Target, maintenance system killer protein: MQRTAYHINEVLKLLDKAKDDGATVNMKAWTQDGQTIDYTGWLVRGGSWRGGFHRLVNPANGEVRTVPDIFIFNFLGKPVYL

Starting antibody Fv, with heavy (HC) and light (LC) chains each numbered sequentially: VH: QVQLVQSGAEVKKPGSSVKVSCKASGGFISVYSISWVRQAPGQGLEWMGWINLLSDRTNYAQKFQGRVIITADESSNTAYMELNSLKSEDTAVYYCAKAARTKYTPDSLKPTIYFDIWGQGTMVTVSS VL: DIVLTQTPLSLPVSLGDQASISCRSSQSLQLSKGNTRLHWYLQKPGQSPKLLIYKASNRASGVPDRFSGSGSGTDFTLKISRVEAEDLGVYFCSQGLYSSGVTFGAGTKLELK

This is the structural model for those sequences.
Amino acid sequence: MQRTAYHINEVLKLLDKAKDDGATVNMKAWTQDGQTIDYTGWLVRGGSWRGGFHRLVNPANGEVRTVPDIFIFNFLGKPVYL
Amino acid sequence: QVQLVQSGAEVKKPGSSVKVSCKASGGFISVYSISWVRQAPGQGLEWMGWINLLSDRTNYAQKFQGRVIITADESSNTAYMELNSLKSEDTAVYYCAKAARTKYTPDSLKPTIYFDIWGQGTMVTVSS
Amino acid sequence: DIVLTQTPLSLPVSLGDQASISCRSSQSLQLSKGNTRLHWYLQKPGQSPKLLIYKASNRASGVPDRFSGSGSGTDFTLKISRVEAEDLGVYFCSQGLYSSGVTFGAGTKLELK
């Protein structure tokens, strides 16, 4: 059976694991102004479980973005549910 | 294109320490996993350990635990390997190597380490 | 610890020959479908190692198609369909995980007869 979606808690655990593994992820998230951002091939630099966010870094240029956890709606090409 | 350029050859006495540098260009050391691998004359390759600045973690091979310190400096874009309490059997060429990035997919959540970029090597000779 | 056993340790060839190098692991190197933790490097005389094949069968960038890797589980093979002068050197198989580190085979020296 193929995976059809990720629970948000699973996504957060995989983001922490990706940081430890130095692995890139593909994900999409909402911005605060209602747009979307595609994080294709980004690394995870850190996060805060109490703050409800993760920091991603673009390895091509070093750009860092802080992404609220609840804004993540697609992970590894699959939808994210709460 | 990422390149790794290492510091020059060193001659050391037993009991001393050596610190080899590995400067990255064409990329950011802060987003790499850097390993150190050595090769004694006429021998095979021996992994010593790695550093990953994203996770602030190091991992050392059991044989070198307690004698090796691997660090990195983001401002100079340079990784370092320090080997203490040198013995004649530590005579070797020391390489830094960058791990290739692992991409997470639904089918591939267990990363493997392989080195896509290697430094030119640094000969360290330990003799009395 | 995982032990990688390469055979042969020395492989004399003539230019244009086919060459076949074996790497056997003490434990399975399969992680998941299409995800094998066995890799190959070539170290030419006087040079640092260079990645040749990753994940058993994938050629690294710039590696000619005369090189092919195959195998699964514990038994892996690197083949060169027509040996050229620039192919001479020592071939190493390698395995690794971030949690357990990296090991290398002892190497196979590809050299002229």

All structures and binding outcomes here are computed predictions, not measurements.

## Mutant 1

How do histidine in place of HC Leu54 and aspartate in place of HC Ser55 look for binding?

Result: Poor; predicted binding deteriorates sharply, and the starting design remains the incumbent. In CDR-H2, Leu54 rests against target Leu43 and Arg45, and Ser55 against target Lys19. The mutant cannot be placed reliably, so its contacts are unknown. Losing leucine's nonpolar fit may contribute.

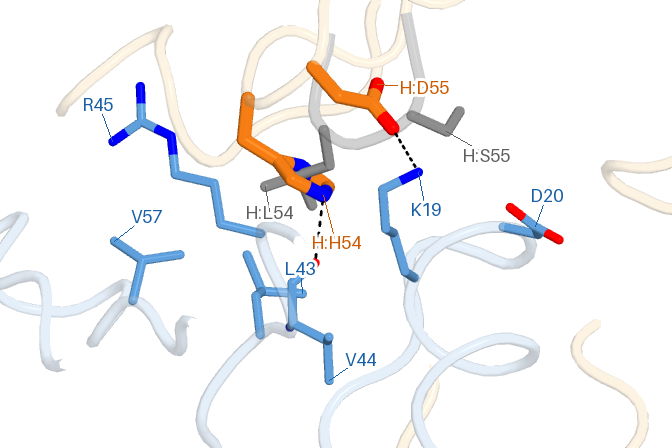
Histidine in place of HC Leu54 and aspartate in place of HC Ser55 near target Lys19, Leu43 and Arg45, with old side chains gray, new ones orange and target residues blue. Here and below, any dashes link polar atoms that lie close in one sampled model; the text follows the consensus of the predictions, so the two can differ.

## Mutant 2

Do lysine in place of HC Arg57 and threonine in place of HC Lys103 leave binding better or worse than the incumbent's?

Result: Better, as modelled, and both mutations are kept. HC Lys57 preserves the salt bridge to target Asp20. In CDR-H3, Lys103 only brushes target Thr24 and Asn26, whereas Thr103 hydrogen-bonds to Thr24. HC Pro106 also gains contact with target Lys78. A short polar side chain plausibly suits position 103, though neither mutation is tested alone.

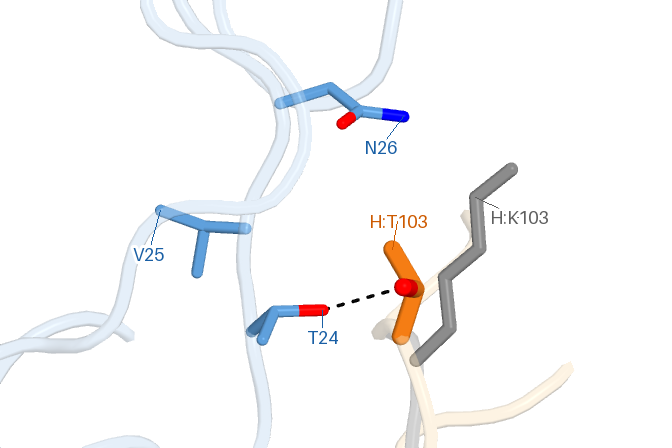
Threonine in place of HC Lys103, with target Thr24, Val25 and Asn26.

## Mutant 3

What do tryptophan in place of HC Ser55 and glutamate in place of HC Pro106 do to binding?

Result: They greatly weaken predicted binding and are dropped. HC Ser55 lies lightly against target Lys19 and Asp20, while Pro106 in CDR-H3 packs against target Leu76 and Lys78. No dependable bound structure emerges for the mutant. Tryptophan may be too bulky, or glutamate may replace proline's nonpolar ring poorly.

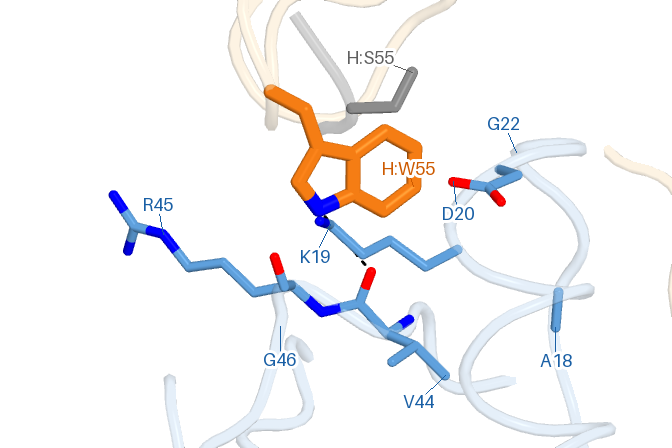
Tryptophan in place of HC Ser55, with target Lys19, Asp20 and Arg45.

## Mutant 4

With phenylalanine in place of HC Leu54 and tryptophan in place of HC Thr105, how does affinity compare with the incumbent's?

Result: Predicted affinity falls far short, so the incumbent stays. HC Phe54 keeps target Leu43 but trades Arg45 for Gly22. HC Asn52 loses its hydrogen bonds to the target backbone at Lys19 and Asp20, and HC Glu74 its salt bridge to target Arg45. In CDR-H3, Trp105 grazes target Leu76 just as threonine does. The pattern suggests that the phenyl ring displaces CDR-H2.

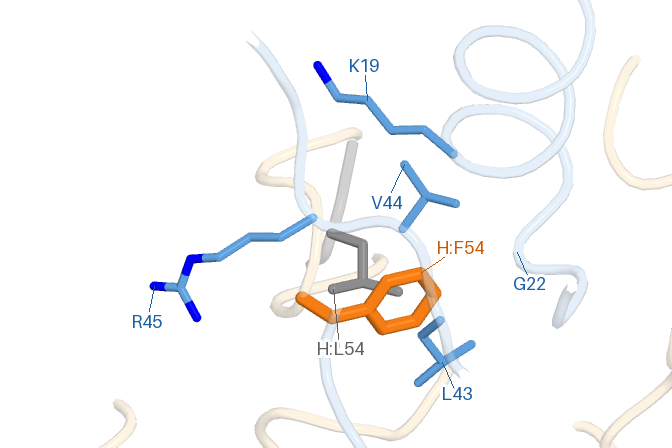
Phenylalanine in place of HC Leu54, with target Gly22, Leu43 and Arg45.

## Mutant 5

Are leucine in place of HC Phe28 and isoleucine in place of HC Pro111 any cause for concern?

Result: No, predicted binding is about the same, and the incumbent is retained. In CDR-H1, Phe28 lies against target Asn61, while leucine only skims Gly62. In CDR-H3, position 111 moves from target Asp21 to Ala23, a reasonable partner for isoleucine. These shifts may be minor or may cancel.

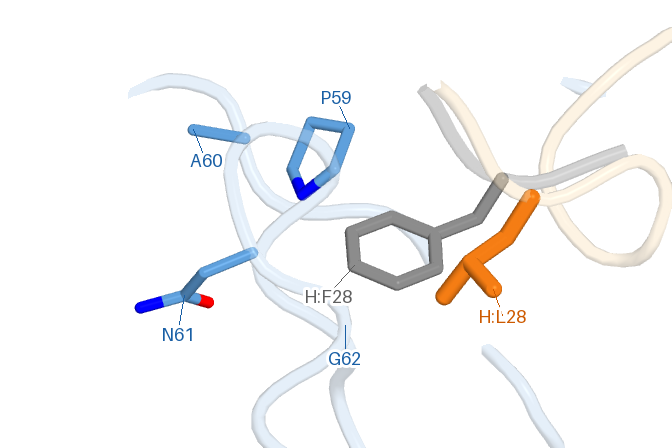
Leucine in place of HC Phe28, with target Asn61 and Gly62.

## Mutant 6

What is the outlook for isoleucine in place of HC Phe28 and glutamine in place of HC Lys110?

Result: Promising; predicted binding improves, and both mutations carry forward. HC Ile28 keeps the packing against target Asn61 that leucine gives up. In CDR-H3, Gln110 is as marginal a neighbour of target Lys17 as lysine is. Removing a positive charge there may ease repulsion, but the contacts themselves do not explain the gain.

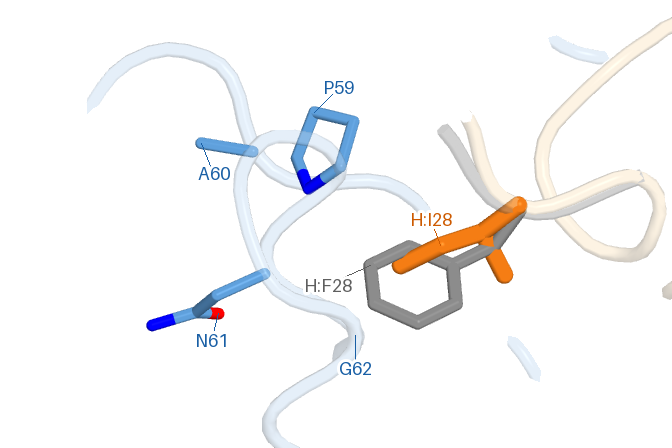
Isoleucine in place of HC Phe28, with target Pro59 and Asn61.

## Mutant 7

Is binding better or worse with isoleucine in place of HC Tyr104 and phenylalanine in place of HC Pro106?

Result: Worse, by prediction, and neither is kept. Tyr104 in CDR-H3 hydrogen-bonds to target Lys17, Ala18 and Asp21 and nestles among Lys17, Ala18, Ala23 and Leu76. Isoleucine retains the backbone bond to target Thr24 and meets Val25 and Leu76, but has no hydroxyl for the polar network, a likely cost. HC Phe106 keeps target Lys78 and loses Leu76.

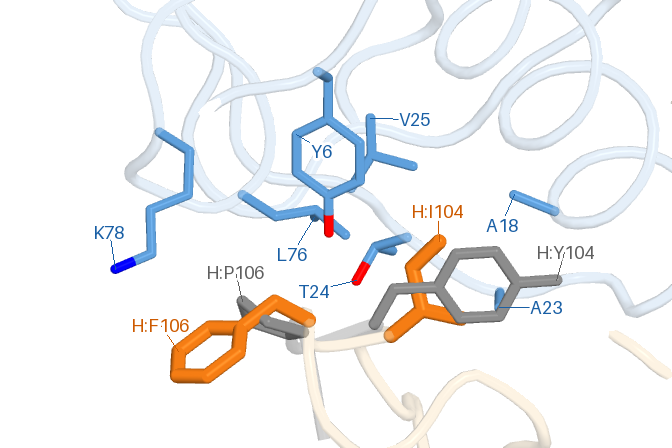
Isoleucine in place of HC Tyr104 and phenylalanine in place of HC Pro106, with target Thr24, Val25, Leu76 and Lys78.

## Mutant 8

What happens to binding with phenylalanine in place of HC Val31 and methionine in place of HC Thr105?

Result: Modelled binding weakens, so the incumbent stands. In CDR-H1, Phe31 adds target Val57 and Gly62 to valine's partners, Leu43 and Pro59. However, HC Ile28 loses target Asn61, and HC Leu54 loses target Arg45. HC position 105 still just grazes target Leu76. The larger ring may gain contact at its neighbours' expense.

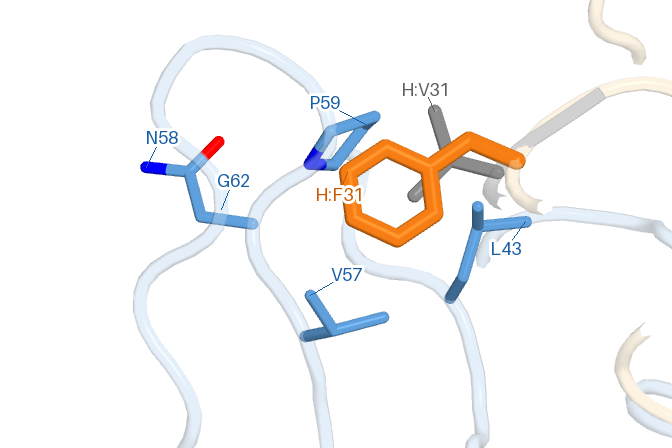
Phenylalanine in place of HC Val31, with target Leu43, Val57, Pro59 and Gly62.

## Mutant 9

How does a mutant with glutamine in place of HC Ile28, glutamate in place of HC Thr102 and isoleucine in place of HC Thr105 compare with the incumbent?

Result: It trails badly in predicted affinity and is discarded. HC Gln28 loses target Asn61 and finds no lasting partner. In CDR-H3, Glu102 keeps the backbone bond to target Thr24, Ile105 remains at the fringe of target Leu76, and Pro111 gains target Ala23. The lost packing may matter, as may the added charge.

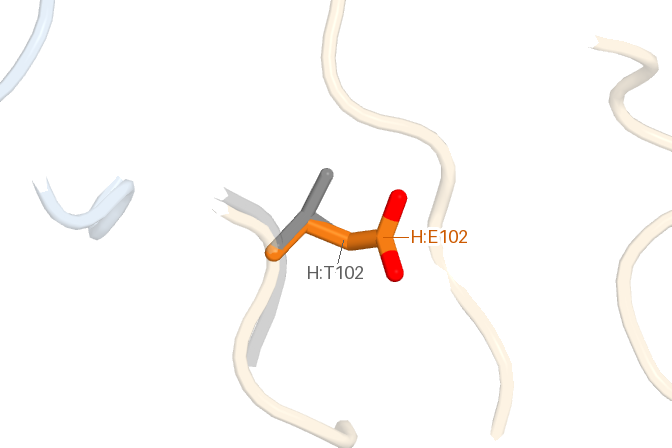
Glutamate in place of HC Thr102, with no target residue near enough to draw.

## Mutant 10

Should one worry about threonine in place of HC Ser33, asparagine in place of HC Thr102 and glutamate in place of HC Asp107?

Result: No, they are predicted to enhance binding, and all join the incumbent. In CDR-H1, position 33 gives up a faint contact with target Gly22. HC Asn102 keeps the backbone bond to target Thr24, HC position 107 has no stable partner either way, and HC Thr103 loses packing against target Val25. These contacts leave the improvement unexplained.

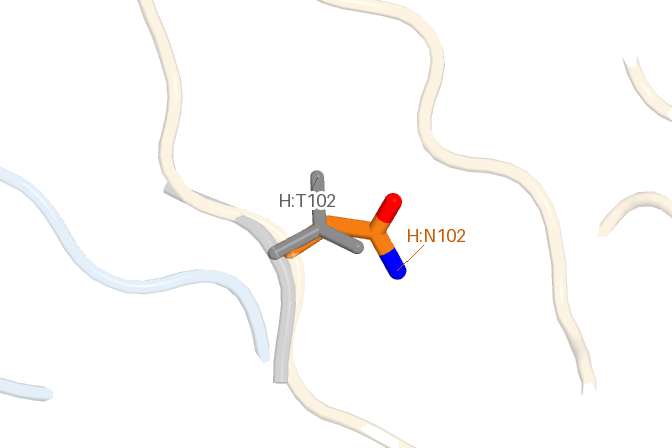
Asparagine in place of HC Thr102, with no target residue in drawing range.

## Mutant 11

How do methionine in place of HC Leu53, aspartate in place of HC Leu54 and threonine in place of HC Ser55 look for binding?

Result: Poor; computed binding deteriorates, and none is adopted. HC Asp54 forms a salt bridge with target Arg45 but abandons Leu43. HC Met53 loses a slight touch on target Arg45, Thr55 stays against target Lys19, and HC Arg101 gains target Thr24. Meanwhile, the bonds from HC Asn52 to the target backbone and the bridge from HC Lys57 to target Asp20 disappear. The new charge pair apparently cannot repay these losses.

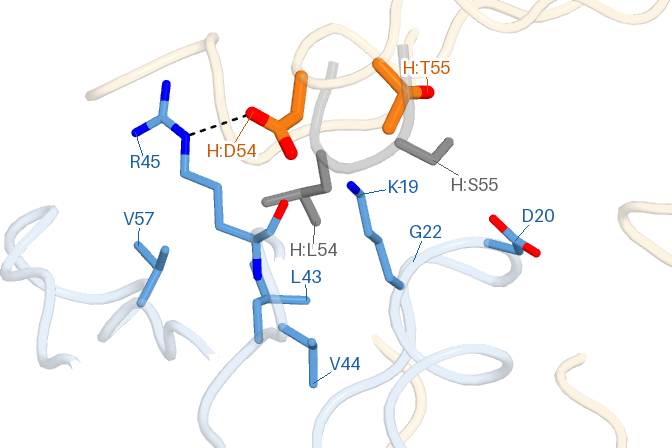
Aspartate in place of HC Leu54 and threonine in place of HC Ser55, with target Lys19, Leu43 and Arg45.

## Mutant 12

Do lysine in place of HC Leu53 and glycine in place of HC Tyr104 leave binding better or worse?

Result: Far worse, as modelled, so the incumbent stays. The mutant has no trustworthy placement on the target. Glycine removes the ring and hydroxyl that engage target Lys17, Ala18 and Asp21, probably a major loss. HC Leu53 only brushes target Arg45, but lysine there could add repulsion.

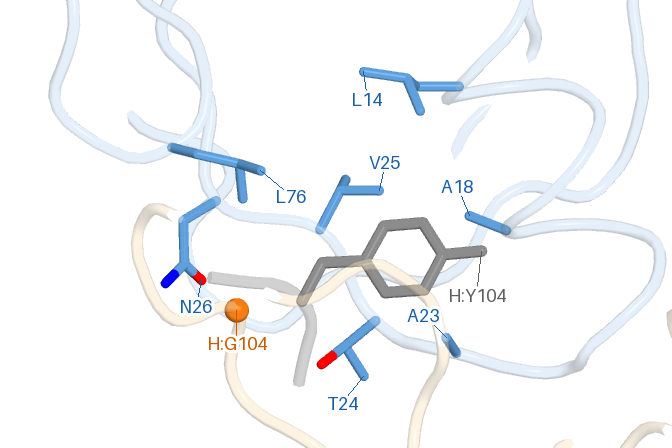
Glycine in place of HC Tyr104, with target Ala18, Ala23, Thr24 and Leu76.

## Mutant 13

What do glycine in place of HC Thr103, valine in place of HC Thr105 and glutamate in place of HC Pro106 do to binding?

Result: They weaken predicted binding severely and are dropped. HC Gly103 loses the hydrogen bond to target Thr24. HC Pro106 sits against target Arg3, Leu76 and Lys78, whereas glutamate merely skims Leu76, forming no salt bridge with either basic residue. HC position 105 stays peripheral, and HC Val31 gains target Val57. Adding glycine while removing proline may also loosen CDR-H3.

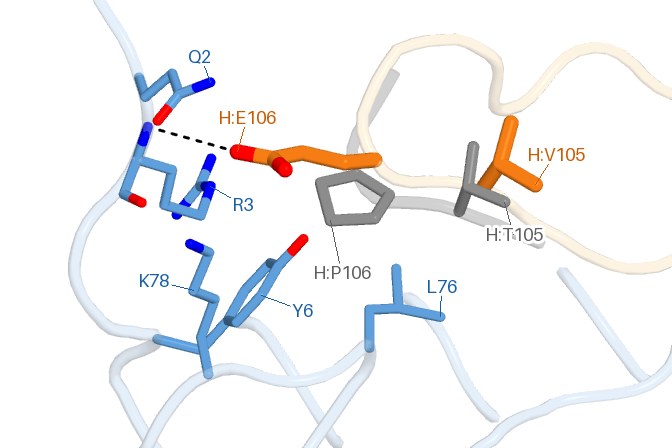
Glutamate in place of HC Pro106 and valine in place of HC Thr105, with target Arg3, Leu76 and Lys78.

## Mutant 14

With asparagine in place of HC Tyr104 and histidine in place of LC Tyr98, how does affinity compare with the incumbent's?

Result: Expected affinity is much lower, and neither is kept. HC Asn104 still bonds to target Asp21 and contacts Ala23, but loses Lys17, Ala18, Thr24 and Leu76. HC Ser55 and Pro106 also shed packing, although HC Val31 and Arg101 gain some. In CDR-L3, histidine rests on target Asp21 as tyrosine does. Asparagine seems too small to fill the site.

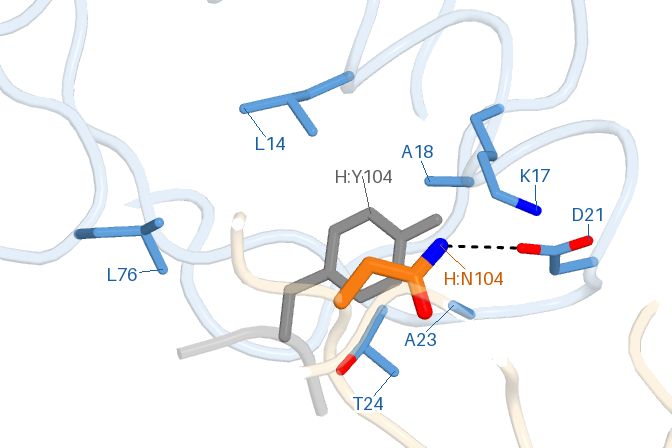
Asparagine in place of HC Tyr104, with target Lys17, Asp21 and Ala23.

## Mutant 15

Are serine in place of HC Arg101 and alanine in place of HC Pro106 any cause for concern?

Result: Yes, binding is predicted to worsen, so the incumbent stands. Arg101 in CDR-H3 leans on target Pro59, while serine only grazes Thr24. HC Ala106 holds target Lys78 but loses Arg3 and Leu76. HC Tyr104 gains packing against target Asp21, yet HC Asn52 and Ser55 lose contacts with target Asp20 and Lys19, respectively. The smaller side chains probably cover too little surface.

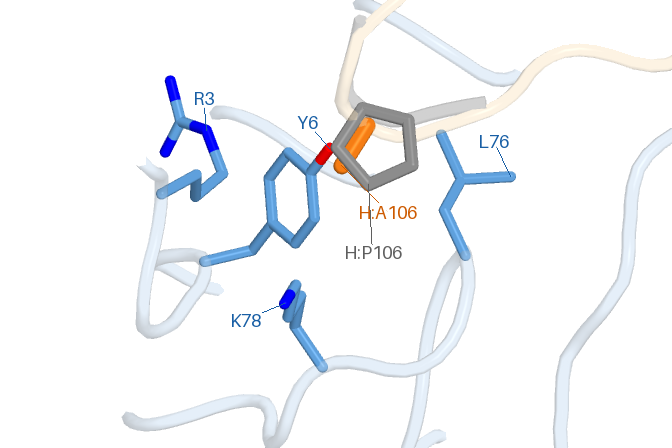
Alanine in place of HC Pro106, with target Arg3, Leu76 and Lys78.

## Mutant 16

What is the outlook for glutamate in place of HC Ser30, arginine in place of HC Trp50 and tyrosine in place of HC Thr105?

Result: Poor; predicted binding declines, and none carries forward. In CDR-H1, Glu30 turns a faint contact with target Arg45 into a salt bridge. HC Tyr105 skims target Asn26 as well as Leu76. Packing grows at target Val57 and Asp21, though HC Leu109 loses target Leu14. The contacts do not readily explain the decline. Position 50 in CDR-H2 has no steady target partner either way, but tryptophan may support the antibody's own loops.

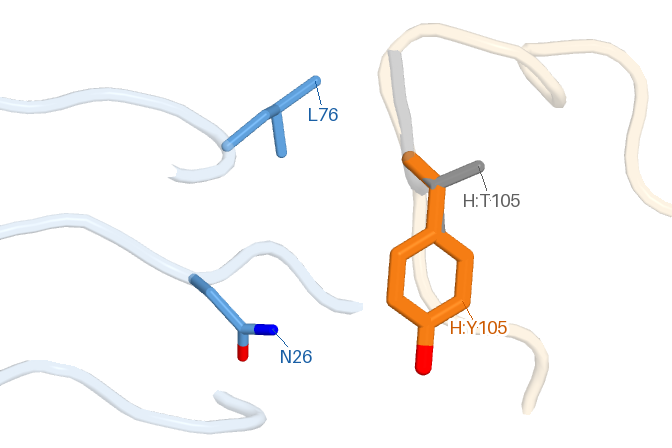
Tyrosine in place of HC Thr105, with target Asn26 and Leu76.

## Mutant 17

Is binding better or worse with isoleucine in place of HC Pro106 and phenylalanine in place of LC Tyr98?

Result: Worse, by prediction, and the incumbent remains. HC Ile106 retains target Lys78 but not Arg3 or Leu76, suggesting that nonpolar character cannot substitute for proline's shape. LC Phe98, lacking the hydroxyl, hardly reaches target Asp21, against which tyrosine packs. Either loss could matter.

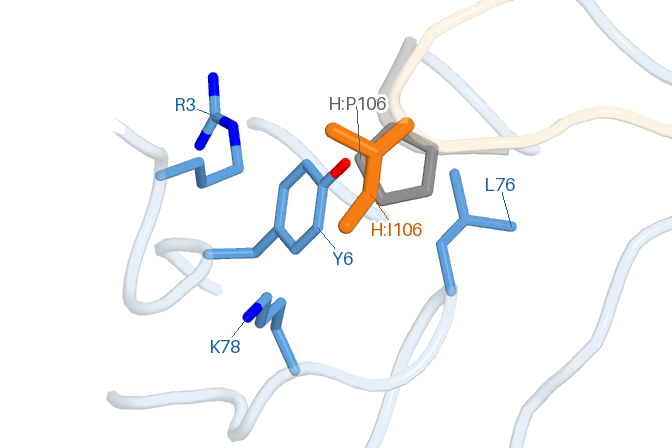
Isoleucine in place of HC Pro106, with target Arg3, Leu76 and Lys78.

## Mutant 18

What do asparagine in place of HC Tyr32 and glutamate in place of HC Asp56 do to binding?

Result: They strengthen predicted binding, and both are kept. Neither position, in CDR-H1 and CDR-H2 respectively, steadily contacts the target before or after. HC Val31 even loses target Leu43, and HC Asn52 its bonds to the target backbone at Lys19 and Asp20. The contacts do not account for the gain, which may be indirect.

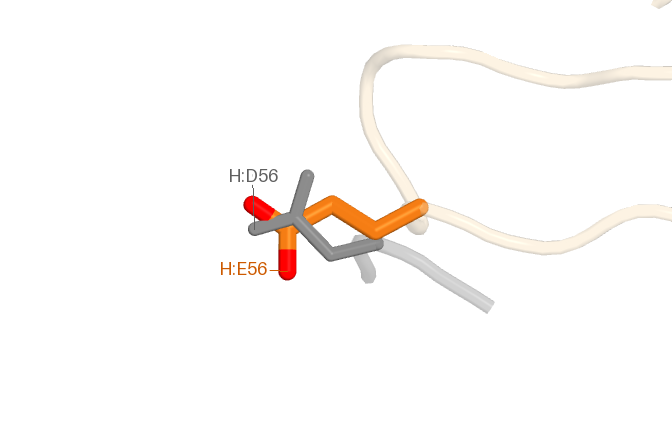
Glutamate in place of HC Asp56, with no target residue close enough to show.

## The final design

Mutant 18 is the best overall, with predicted binding far better than the start's. It carries HC Ile28, Asn32, Thr33, Glu56, Lys57, Asn102, Thr103, Glu107 and Gln110, with the LC unchanged.

Final sequence: VH: QVQLVQSGAEVKKPGSSVKVSCKASGGIISVNTISWVRQAPGQGLEWMGWINLLSEKTNYAQKFQGRVIITADESSNTAYMELNSLKSEDTAVYYCAKAARNTYTPESLQPTIYFDIWGQGTMVTVSS VL: DIVLTQTPLSLPVSLGDQASISCRSSQSLQLSKGNTRLHWYLQKPGQSPKLLIYKASNRASGVPDRFSGSGSGTDFTLKISRVEAEDLGVYFCSQGLYSSGVTFGAGTKLELK

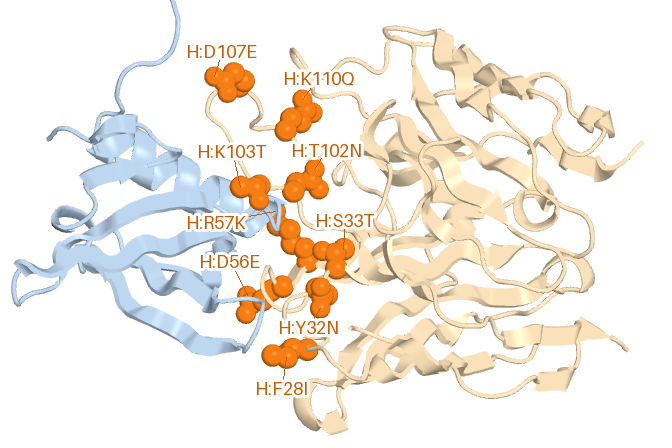
The final complex, with the target pale blue, the binder pale orange and side chains that differ from the start as orange spheres.

## What this target wants

The predictions favor an interface centred on CDR-H3. HC position 104 suits tyrosine, which combines packing with hydrogen bonds to the target helix at Lys17, Ala18 and Asp21. HC position 106 suits proline, set against target Arg3, Leu76 and Lys78. Every mutant replacing either fares worse, though always alongside other mutations. Target Thr24 takes backbone bonds from HC positions 102 and 104 and a hydrogen bond from the small, polar HC Thr103.

Around this core, they favor moderate aliphatic side chains: HC Ile28 on target Asn61, HC Val31 on target Pro59, HC Leu54 on target Leu43, Arg45 and Val57, and HC Leu109 on target Leu14. The best design also keeps a positive HC residue 57 opposite target Asp20 and the long HC Arg101 against target Pro59.

The predictions argue against aromatic bulk at HC positions 31, 54 and 55, and against trimming the CDR-H3 side chains that pack against the target. New salt bridges to target Arg45 do not rescue the mutants that form them, so an added contact is best judged together with what its neighbours lose.